Target, phosphocarrier protein HPr from Lachnospiraceae: MVERNVTILNKLGMHARASSKFVSFVYKFKCDITIIKDNKQANAKSILNLLMMSLNCGSEVTIRVEGQDEEEVLNNVINYIENMTD

Starting minibinder: DEEDDEDEEFKEILKELIRALMALIKDAADKVKSDEEVQKIIERLMRRINDIIEKFKDEDDKKYIKKVIKKLDKMAEKFLKLLIEKKDKKD

Predicted structure:
Amino acid sequence: MVERNVTILNKLGMHARASSKFVSFVYKFKCDITIIKDNKQANAKSILNLLMMSLNCGSEVTIRVEGQDEEEVLNNVINYIENMTD
Amino acid sequence: DEEDDEDEEFKEILKELIRALMALIKDAADKVKSDEEVQKIIERLMRRINDIIEKFKDEDDKKYIKKVIKKLDKMAEKFLKLLIEKKDKKD
């Protein structure tokens, strides 16, 4: 299990379109991917879970990855989040 | 009968989930225009979503809203699985 902090930088945050694209990107990985903020956790492969997190621009989250190639997957997910656009 | 922020949160979650699913369907339609089976599935999903939207306009029942959210979440999961399976299969 590996984890790293990252900040949501796109102005609209994890809104509907960003969430659908993010889930489509991460759904192909076999790892368990969890997004953690404060006392909330979301399965990164669930659009509903992500929307319920209410991740706005400036939100600092922890990405937790557990499974096959977890370090490579974490790097890919962090890079994706850092380069999200509206 | 208390005004609860959670009730407004579920309504907003439903709106955002519908938008997310529509965005997912639109992106898929643009990428696989030549696949007639995928296009038929997209058309069926669009009809189901429109039916839900029409019923939602007249509905403030919290229990109904939660049921619709769960149904849409399942539709999104099934559609994502279909898209991945099409990518894994060779033409």

Every structure and binding outcome here comes from computational prediction, and none has been measured.

## Trial 1

What happens when the starting binder, the first incumbent, takes Ala20Val and Leu80Gln?

The variant is less likely to bind, by the model. Ala20, in the binder's first helix, rests against the target's Ala16, while Leu80, in its third helix, lies on the target's Ser24 and Tyr27. After the change, the model cannot place the binder reliably. A polar glutamine may suit the aromatic ring less well than leucine does, but either substitution could be responsible. The starting design stays.

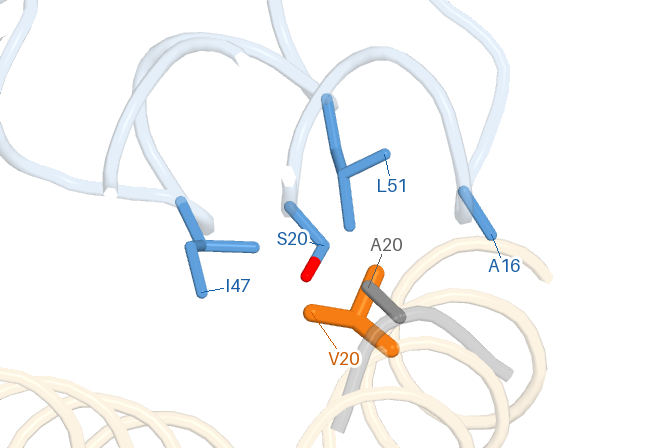
Ala20Val near the target's Ala16, Ser20, Ile47 and Leu51, with the old side chain gray, the new one orange and target residues blue. The close-ups each come from a single predicted structure, whose polar contacts are dashed; a bond that most other predictions lack is treated as absent in the text.

## Trial 2

How does the incumbent fare with Glu6Leu and Asp27Glu, both in the first helix?

The pair is predicted to be damaging and is dropped. Glu6 has no consistent contact with the target, and Asp27 only grazes the target's Lys21, yet the variant has no dependable docked position. Such sparse contacts do not explain the result.

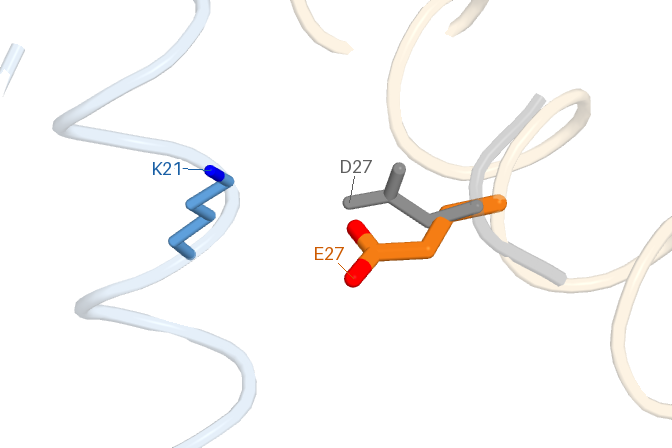
Asp27Glu beside the target's Lys21.

## Trial 3

What follows from Glu9Asp, Ala23Pro and Leu24Phe in the first helix?

By the model, binding becomes less likely, so the incumbent stands. Glu9 makes no lasting contact, Ala23 sits against the target's Arg17, and Leu24 brushes the target's Ser20, Ser24 and Ile47. The variant's placement is uncertain. Proline cannot donate a backbone hydrogen bond and may distort the helix, although its effect is not separated from the other two.

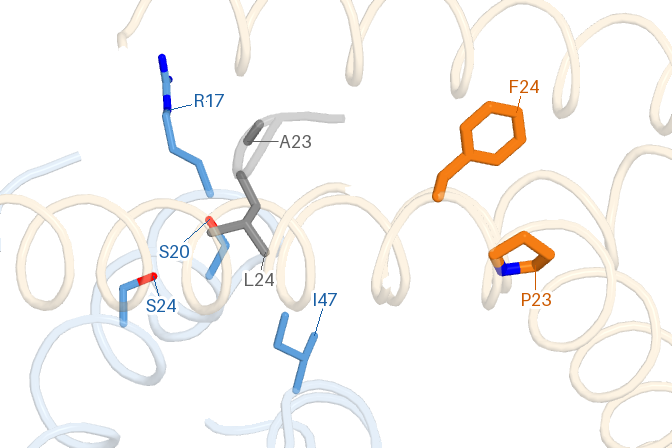
Leu24Phe and Ala23Pro, overlaid on the earlier pose, with the target's Arg17, Ser20, Ser24 and Ile47.

## Trial 4

What does Glu16Gly do on its own?

It is predicted to be advantageous, and the variant becomes the incumbent. Glu16, in the first helix, hydrogen bonds to the backbone of the target's Ala16 and leans on the target's Leu51. Glycine only skims these residues, so no new contact accounts for the gain. One possibility is that holding a charged side chain against this nonpolar surface costs more than the hydrogen bond repays.

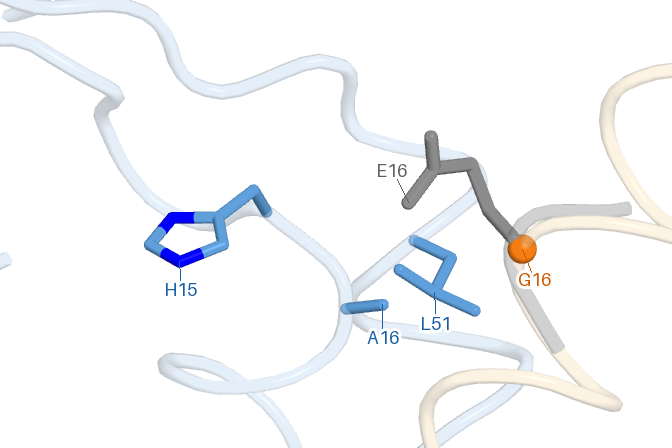
Glu16Gly with the target's His15, Ala16 and Leu51.

## Trial 5

How do Leu17Arg, Ile69Thr and Ala76Glu affect the incumbent?

Together they leave it far less likely to bind, by the model, and are discarded. Leu17 in the first helix covers the target's Ile47 and Leu51. In the third helix, Ile69 meets the target's Leu48 and Ala76 lightly touches its Ile47. No convincing complex emerges for the variant. All three substitutions bring polar or charged groups to a hydrophobic patch, where shedding their water is probably costly.

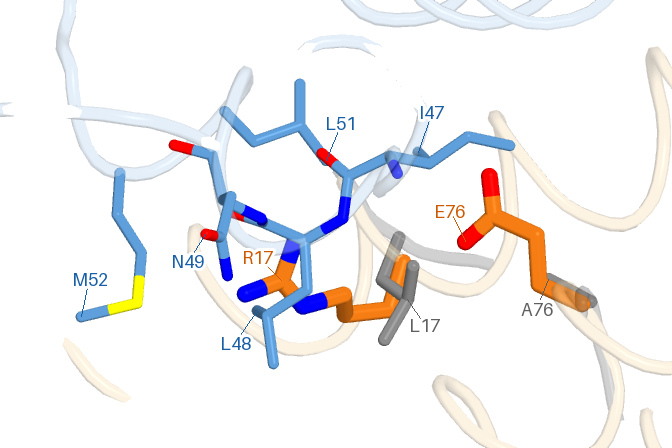
Leu17Arg and Ala76Glu, overlaid on the earlier pose, near the target's Ile47, Leu48, Leu51 and Met52.

## Trial 6

What is the effect of Ile13Asn with Leu24Thr?

The prediction is severe damage, and the incumbent is kept. Both positions are in the first helix and make only light contact: Ile13 with the target's Leu48 and Met52, and Leu24 with the target's Ser20, Ser24 and Ile47. The variant cannot be docked with confidence. Asparagine and threonine are more polar and less inclined to form helices, so the loss may involve the binder's fold as well as its interface.

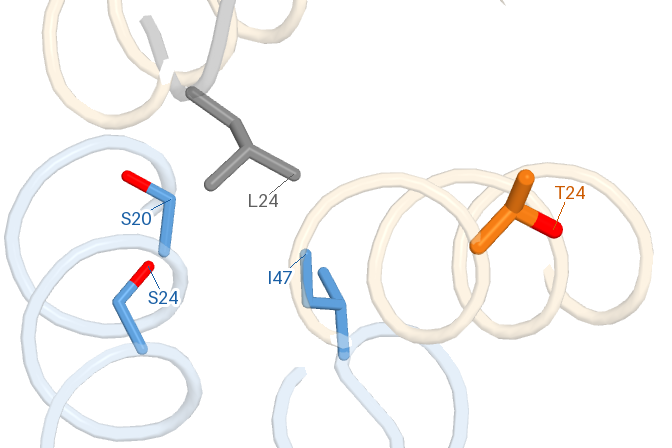
Leu24Thr, overlaid on the earlier pose, with the target's Ser20, Ser24 and Ile47.

## Trial 7

Where do Ala20Asp and Ile69Tyr leave the design?

It is much less likely to bind, by the model, and neither substitution is kept. The binder's Ala20 and Ile69 make nonpolar contacts with the target's Ala16 and Leu48, respectively, whereas the variant settles into no clear position. Aspartate puts a charge close to the helix backbone and tyrosine adds a large, rigid ring. Either could upset the fit.

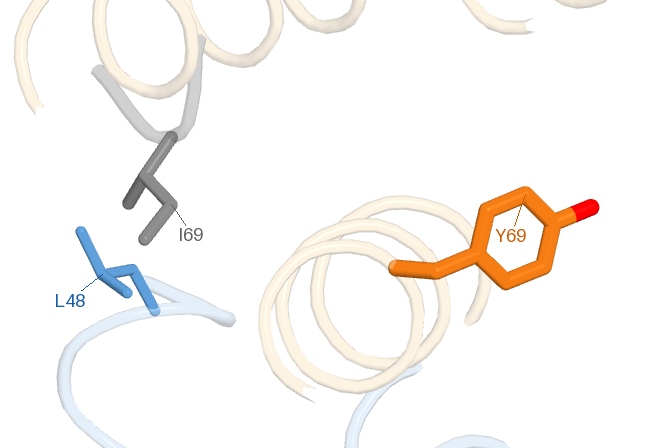
Ile69Tyr, overlaid on the earlier pose, beside the target's Leu48.

## Trial 8

What comes of combining Ser34Asp, Lys66Met and Ile69Met?

This variant is more likely to bind, by the model, and all three substitutions are carried forward. Loop position 34 has no regular target contact before or after. In the third helix, Met66 reaches the target's Met52, where lysine had no stable contact, and Met69 keeps the contact with the target's Leu48. Flexible, nonpolar methionines plausibly mold to this patch, though no single substitution can be credited.

Elsewhere, the binder's Ile13, Leu17 and Asp73 gain contacts with the target's Met52, Leu48 and Ser46, respectively. Its Ala23, Leu80 and Ile84 lose those with the target's Arg17, Val23 and Lys28.

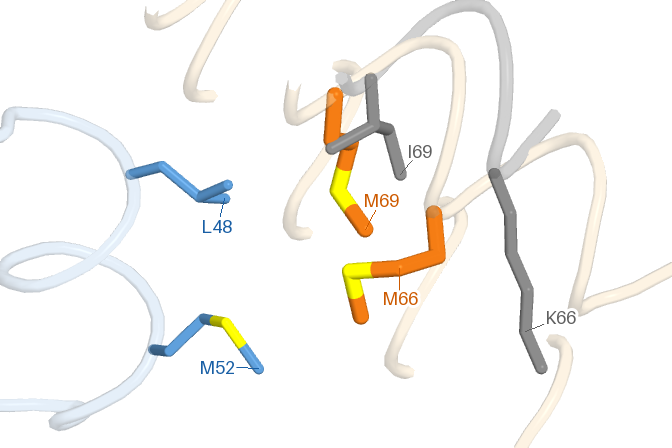
Ile69Met and Lys66Met with the target's Leu48 and Met52.

## Trial 9

How does the first helix respond to Ala20Ser and Leu24Ala?

These substitutions are predicted to be highly damaging and are set aside. The binder's Ala20 now nestles against the target's Ala16 and Ile47, while its Leu24 just reaches the target's Ser20 and Ser24. The model finds no trustworthy arrangement for the variant. Serine adds a hydroxyl at a nonpolar contact, and shortening the leucine may remove support within the binder.

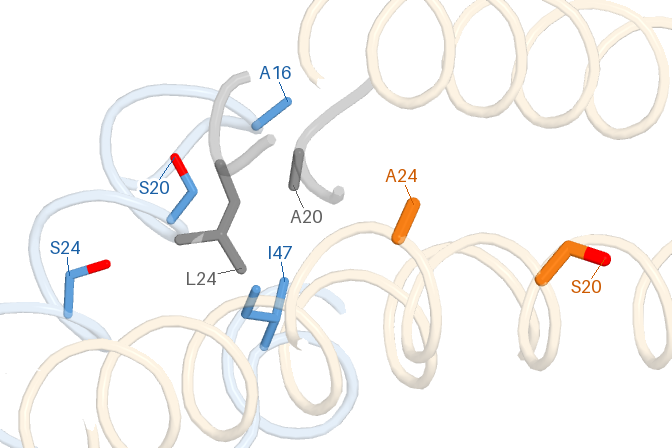
Ala20Ser and Leu24Ala, overlaid on the earlier pose, with the target's Ala16, Ser20, Ser24 and Ile47.

## Trial 10

What does Asp73Glu do by itself in the third helix?

It makes binding less likely, by the model, so aspartate stays. Asp73 hydrogen bonds to the target's Ser46 and to the backbone of its Ile47 and Leu48, and also rests on Leu48. Glutamate keeps all of this and adds packing against Ser46, so lost contacts are not the explanation. The shorter aspartate may hold the same hydrogen bonds with less strain or less loss of flexibility.

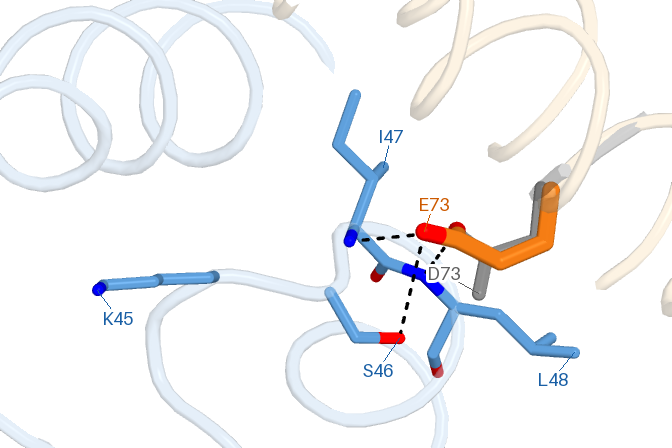
Asp73Glu with the target's Lys45, Ser46, Ile47 and Leu48.

## Trial 11

What happens when Leu24Ala is paired with Asp73Gln?

Heavy damage is predicted, and the incumbent holds. The binder's Leu24 has slight contact with the target's Ser20 and Ser24, and Asp73 has its hydrogen bonds around the target's Ser46. The variant has no reliable placement. Glutamine is longer than aspartate and uncharged, which may weaken that network. However, Leu24Ala also appears in trial 9 and could contribute to both losses.

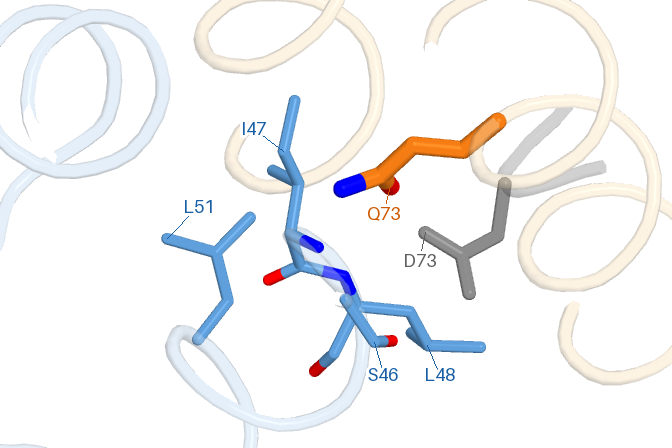
Asp73Gln, overlaid on the earlier pose, with the target's Ser46, Ile47, Leu48 and Leu51.

## Trial 12

How does the incumbent take Leu17His and Ala20Asp?

Binding becomes far less likely, by the model, and the pair is rejected. The binder's Leu17 spans the target's Ile47, Leu48 and Leu51, with Ala20 alongside on the target's Ala16 and Ile47. The variant's binding position is unresolved. A polar ring and a carboxylate are probably poor partners for these hydrocarbon side chains, though their separate effects are unknown.

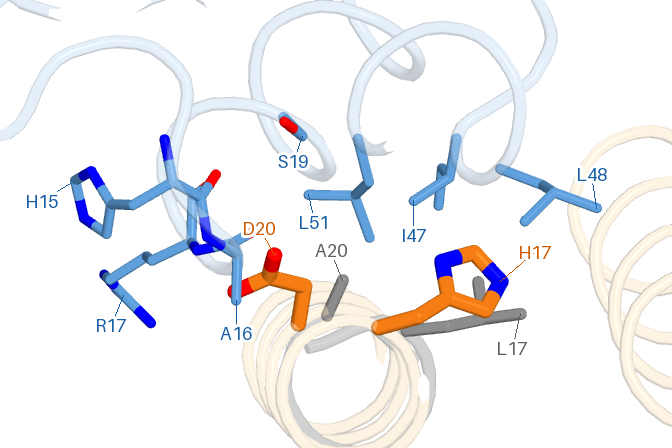
Ala20Asp and Leu17His, overlaid on the earlier pose, near the target's Ala16, Arg17, Ile47, Leu48 and Leu51.

## Trial 13

What do Lys67Ala and Ala76His bring to the third helix?

They are predicted to be advantageous, and both enter the incumbent. Position 67 has no persistent target contact in either form. Ala76 only grazes the target's Ile47, whereas His76 lies against its Val23 and Ile47 and hydrogen bonds to its Ser20. The binder's Glu77 also gains a hydrogen bond to the target's Tyr27, and Leu80 regains the target's Val23. Histidine seems to fill space while offering a polar partner, making it the likelier contributor, but it is not tested alone.

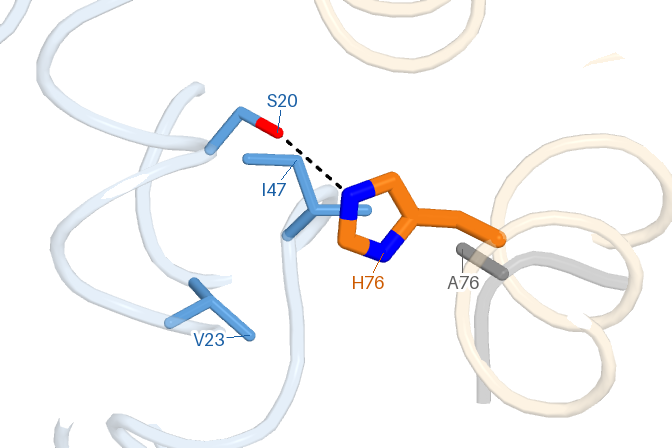
Ala76His with the target's Ser20, Val23 and Ile47.

## Trial 14

What is the result of Glu9Arg together with Glu77Asp?

The model rates this variant more likely to bind, and it takes over as incumbent. Unlike Glu9, which has no steady partner, Arg9 reaches from the first helix to hydrogen bond with the backbone of the target's Met52. It also comes near the like-charged Lys40 of the target. In the third helix, Asp77 preserves glutamate's hydrogen bond and packing with the target's Tyr27. The new bond may outweigh the repulsion, or the shorter acid may fit better.

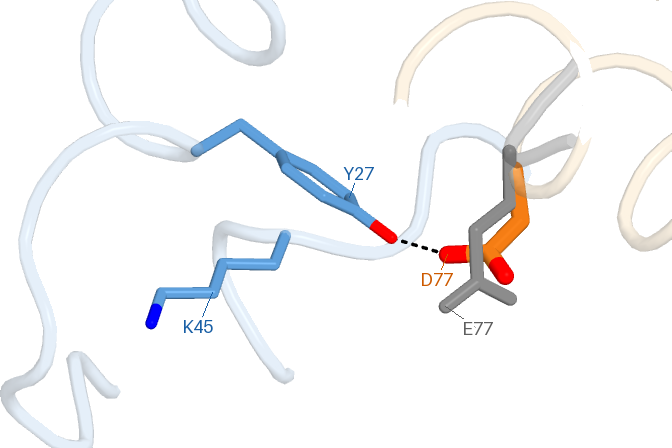
Glu77Asp with the target's Tyr27 and Lys45.

## Trial 15

How do Ile18Val in the first helix and Met75Asn in the third play out?

They are predicted to be very damaging and go no further. Neither original residue consistently touches the target, yet the model can no longer position the binder with confidence. Interface contacts offer no explanation. Smaller or more polar side chains might loosen the packing between the binder's own helices.

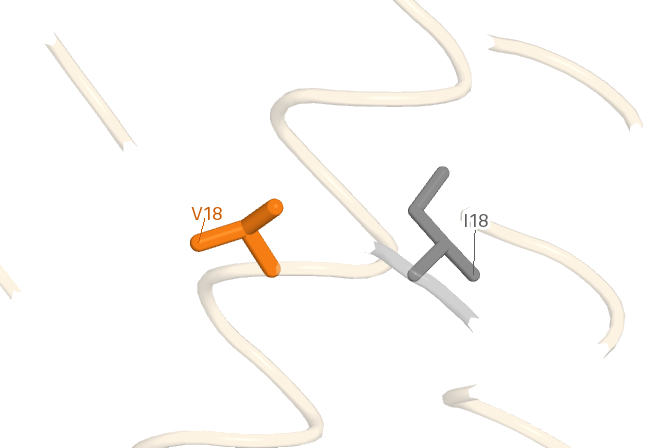
Ile18Val, overlaid on the earlier pose, with no target residue close enough to draw.

## Trial 16

What happens with Ala20Glu, Asp27Glu and Leu83Ile?

The variant is less likely to bind, by the model, and the incumbent remains. Ala20 touches the target's Ala16 and Ile47 and has a backbone hydrogen bond with its Ser20. Glu20 instead lies along the target's Ala16, Arg17 and Ser20. Binder positions 27 and 83 make no lasting contact either way.

The binder's Leu17 loses the target's Leu48 and Leu51, which may outweigh new contacts from Arg9, Ile13 and Met66 to the target's Ser54, Leu51 and Met52, respectively. The three substitutions cannot be judged separately here.

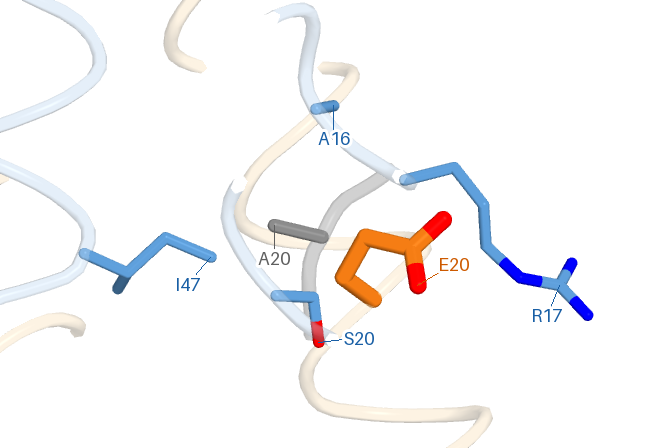
Ala20Glu with the target's Ala16, Arg17, Ser20 and Ile47.

## Trial 17

What does Asp77Trp do alone?

It is predicted to be severely damaging, so Asp77 is retained. The aspartate both hydrogen bonds to the target's Tyr27 and packs against it, while the tryptophan variant yields no credible complex. Since glutamate and aspartate each make that bond, the site appears to prefer a carboxylate. The bulky indole may also simply not fit.

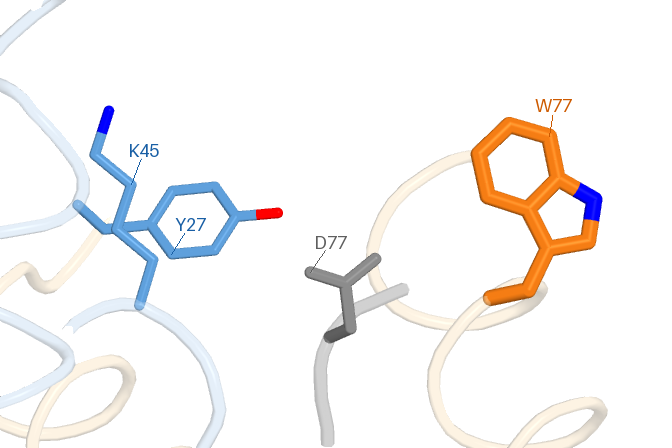
Asp77Trp, overlaid on the earlier pose, with the target's Tyr27 and Lys45.

## Trial 18

How does the third helix fare with Asp73Glu and Leu80Lys?

By the model, this variant is much less likely to bind, and it is dropped. Asp73 bonds to the target's Ser46 and Leu48 backbone, and Leu80 covers the target's Val23, Ser24 and Tyr27. The variant has no well-defined placement. Asp73Glu alone causes a smaller loss in trial 10, on an earlier incumbent, which suggests that a charged lysine on this largely nonpolar surface adds to the damage.

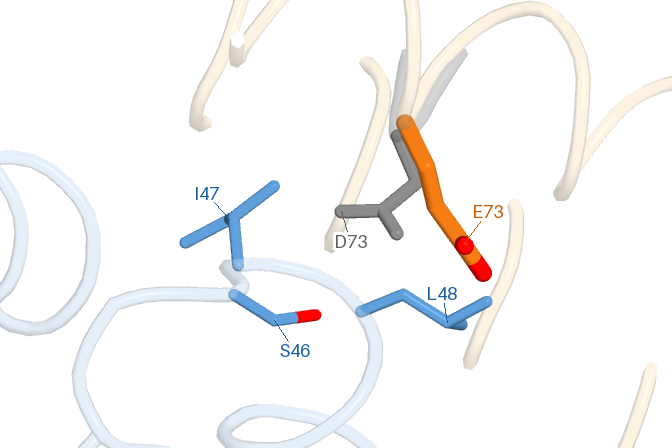
Asp73Glu, overlaid on the earlier pose, with the target's Ser46, Ile47 and Leu48.

## Trial 19

What follows from Ala20Glu with Asp88Leu?

The pair is predicted to be tolerated, with essentially no change, and the incumbent stays. Glu20 gives up alanine's contact with the target's Ile47 but lies along its Ala16, Arg17 and Ser20, forming a salt bridge with Arg17. Position 88, in the third helix, has no regular contact either way.

The binder's Arg9 and Ile13 gain the target's Ser54 and Leu51, while Leu17 and Leu80 lose the target's Leu48 and Val23. Gains and losses may cancel. Position 20 can evidently hold a larger residue, perhaps because glutamate is long enough to carry its charge out to the arginine.

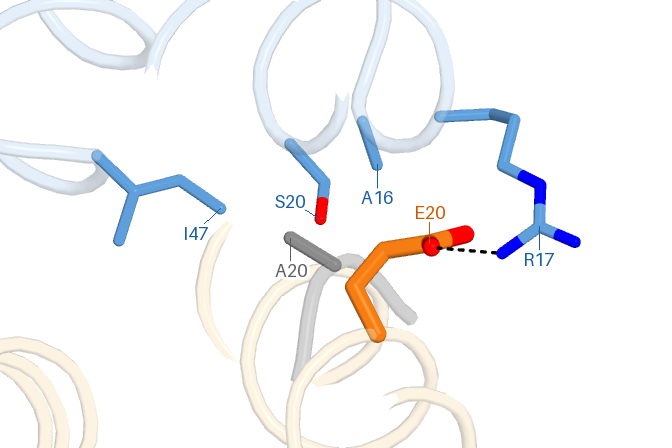
Ala20Glu among the target's Ala16, Arg17, Ser20 and Ile47.

## What this target wants

The best design overall comes from trial 14. It carries Glu9Arg, Glu16Gly, Ser34Asp, Lys66Met, Lys67Ala, Ile69Met, Ala76His and Glu77Asp. By the model, it is far more likely to bind than the starting design, and its interface is predicted with confidence.

Final minibinder: DEEDDEDERFKEILKGLIRALMALIKDAADKVKDDEEVQKIIERLMRRINDIIEKFKDEDDKKYIMAVMKKLDKMHDKFLKLLIEKKDKKD

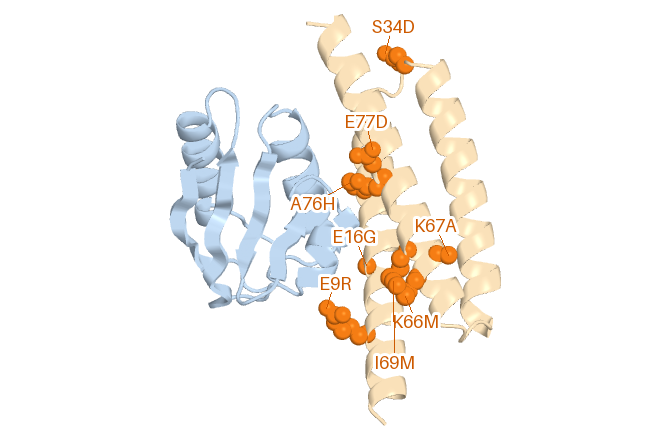
The whole final complex, with the target pale blue, the binder pale orange and side chains that differ from the start as orange spheres.

The predictions favor nonpolar cover for the target's Ile47, Leu48, Leu51 and Met52, supplied by the binder's Phe10, Ile13, Leu17, Ala20 and Met69. Nearby, they prefer glycine to glutamate at binder position 16. A second patch, around the target's Val23, Ser24 and Tyr27, takes the binder's His76 and Leu80, with Lys81 and Ile84 also resting on the tyrosine.

Polar groups are favored where they have a definite partner. The binder's short, acidic Asp73 meets the target's Ser46 and adjoining backbone, Asp77 meets the target's Tyr27, and Arg9 reaches the backbone of the target's Met52.

The predictions argue against lengthening binder residue 73 or placing tryptophan at 77. With less certainty, since these substitutions come in groups, they discourage polar or charged residues at 13, 17 and 80, threonine or tyrosine at 69, glutamate at 76, aspartate, serine or valine at 20, and proline at 23. They also favor keeping the binder's hydrophobic Ile18, Leu24 and Met75, which have little or no contact with the target but may hold the binding helices in place.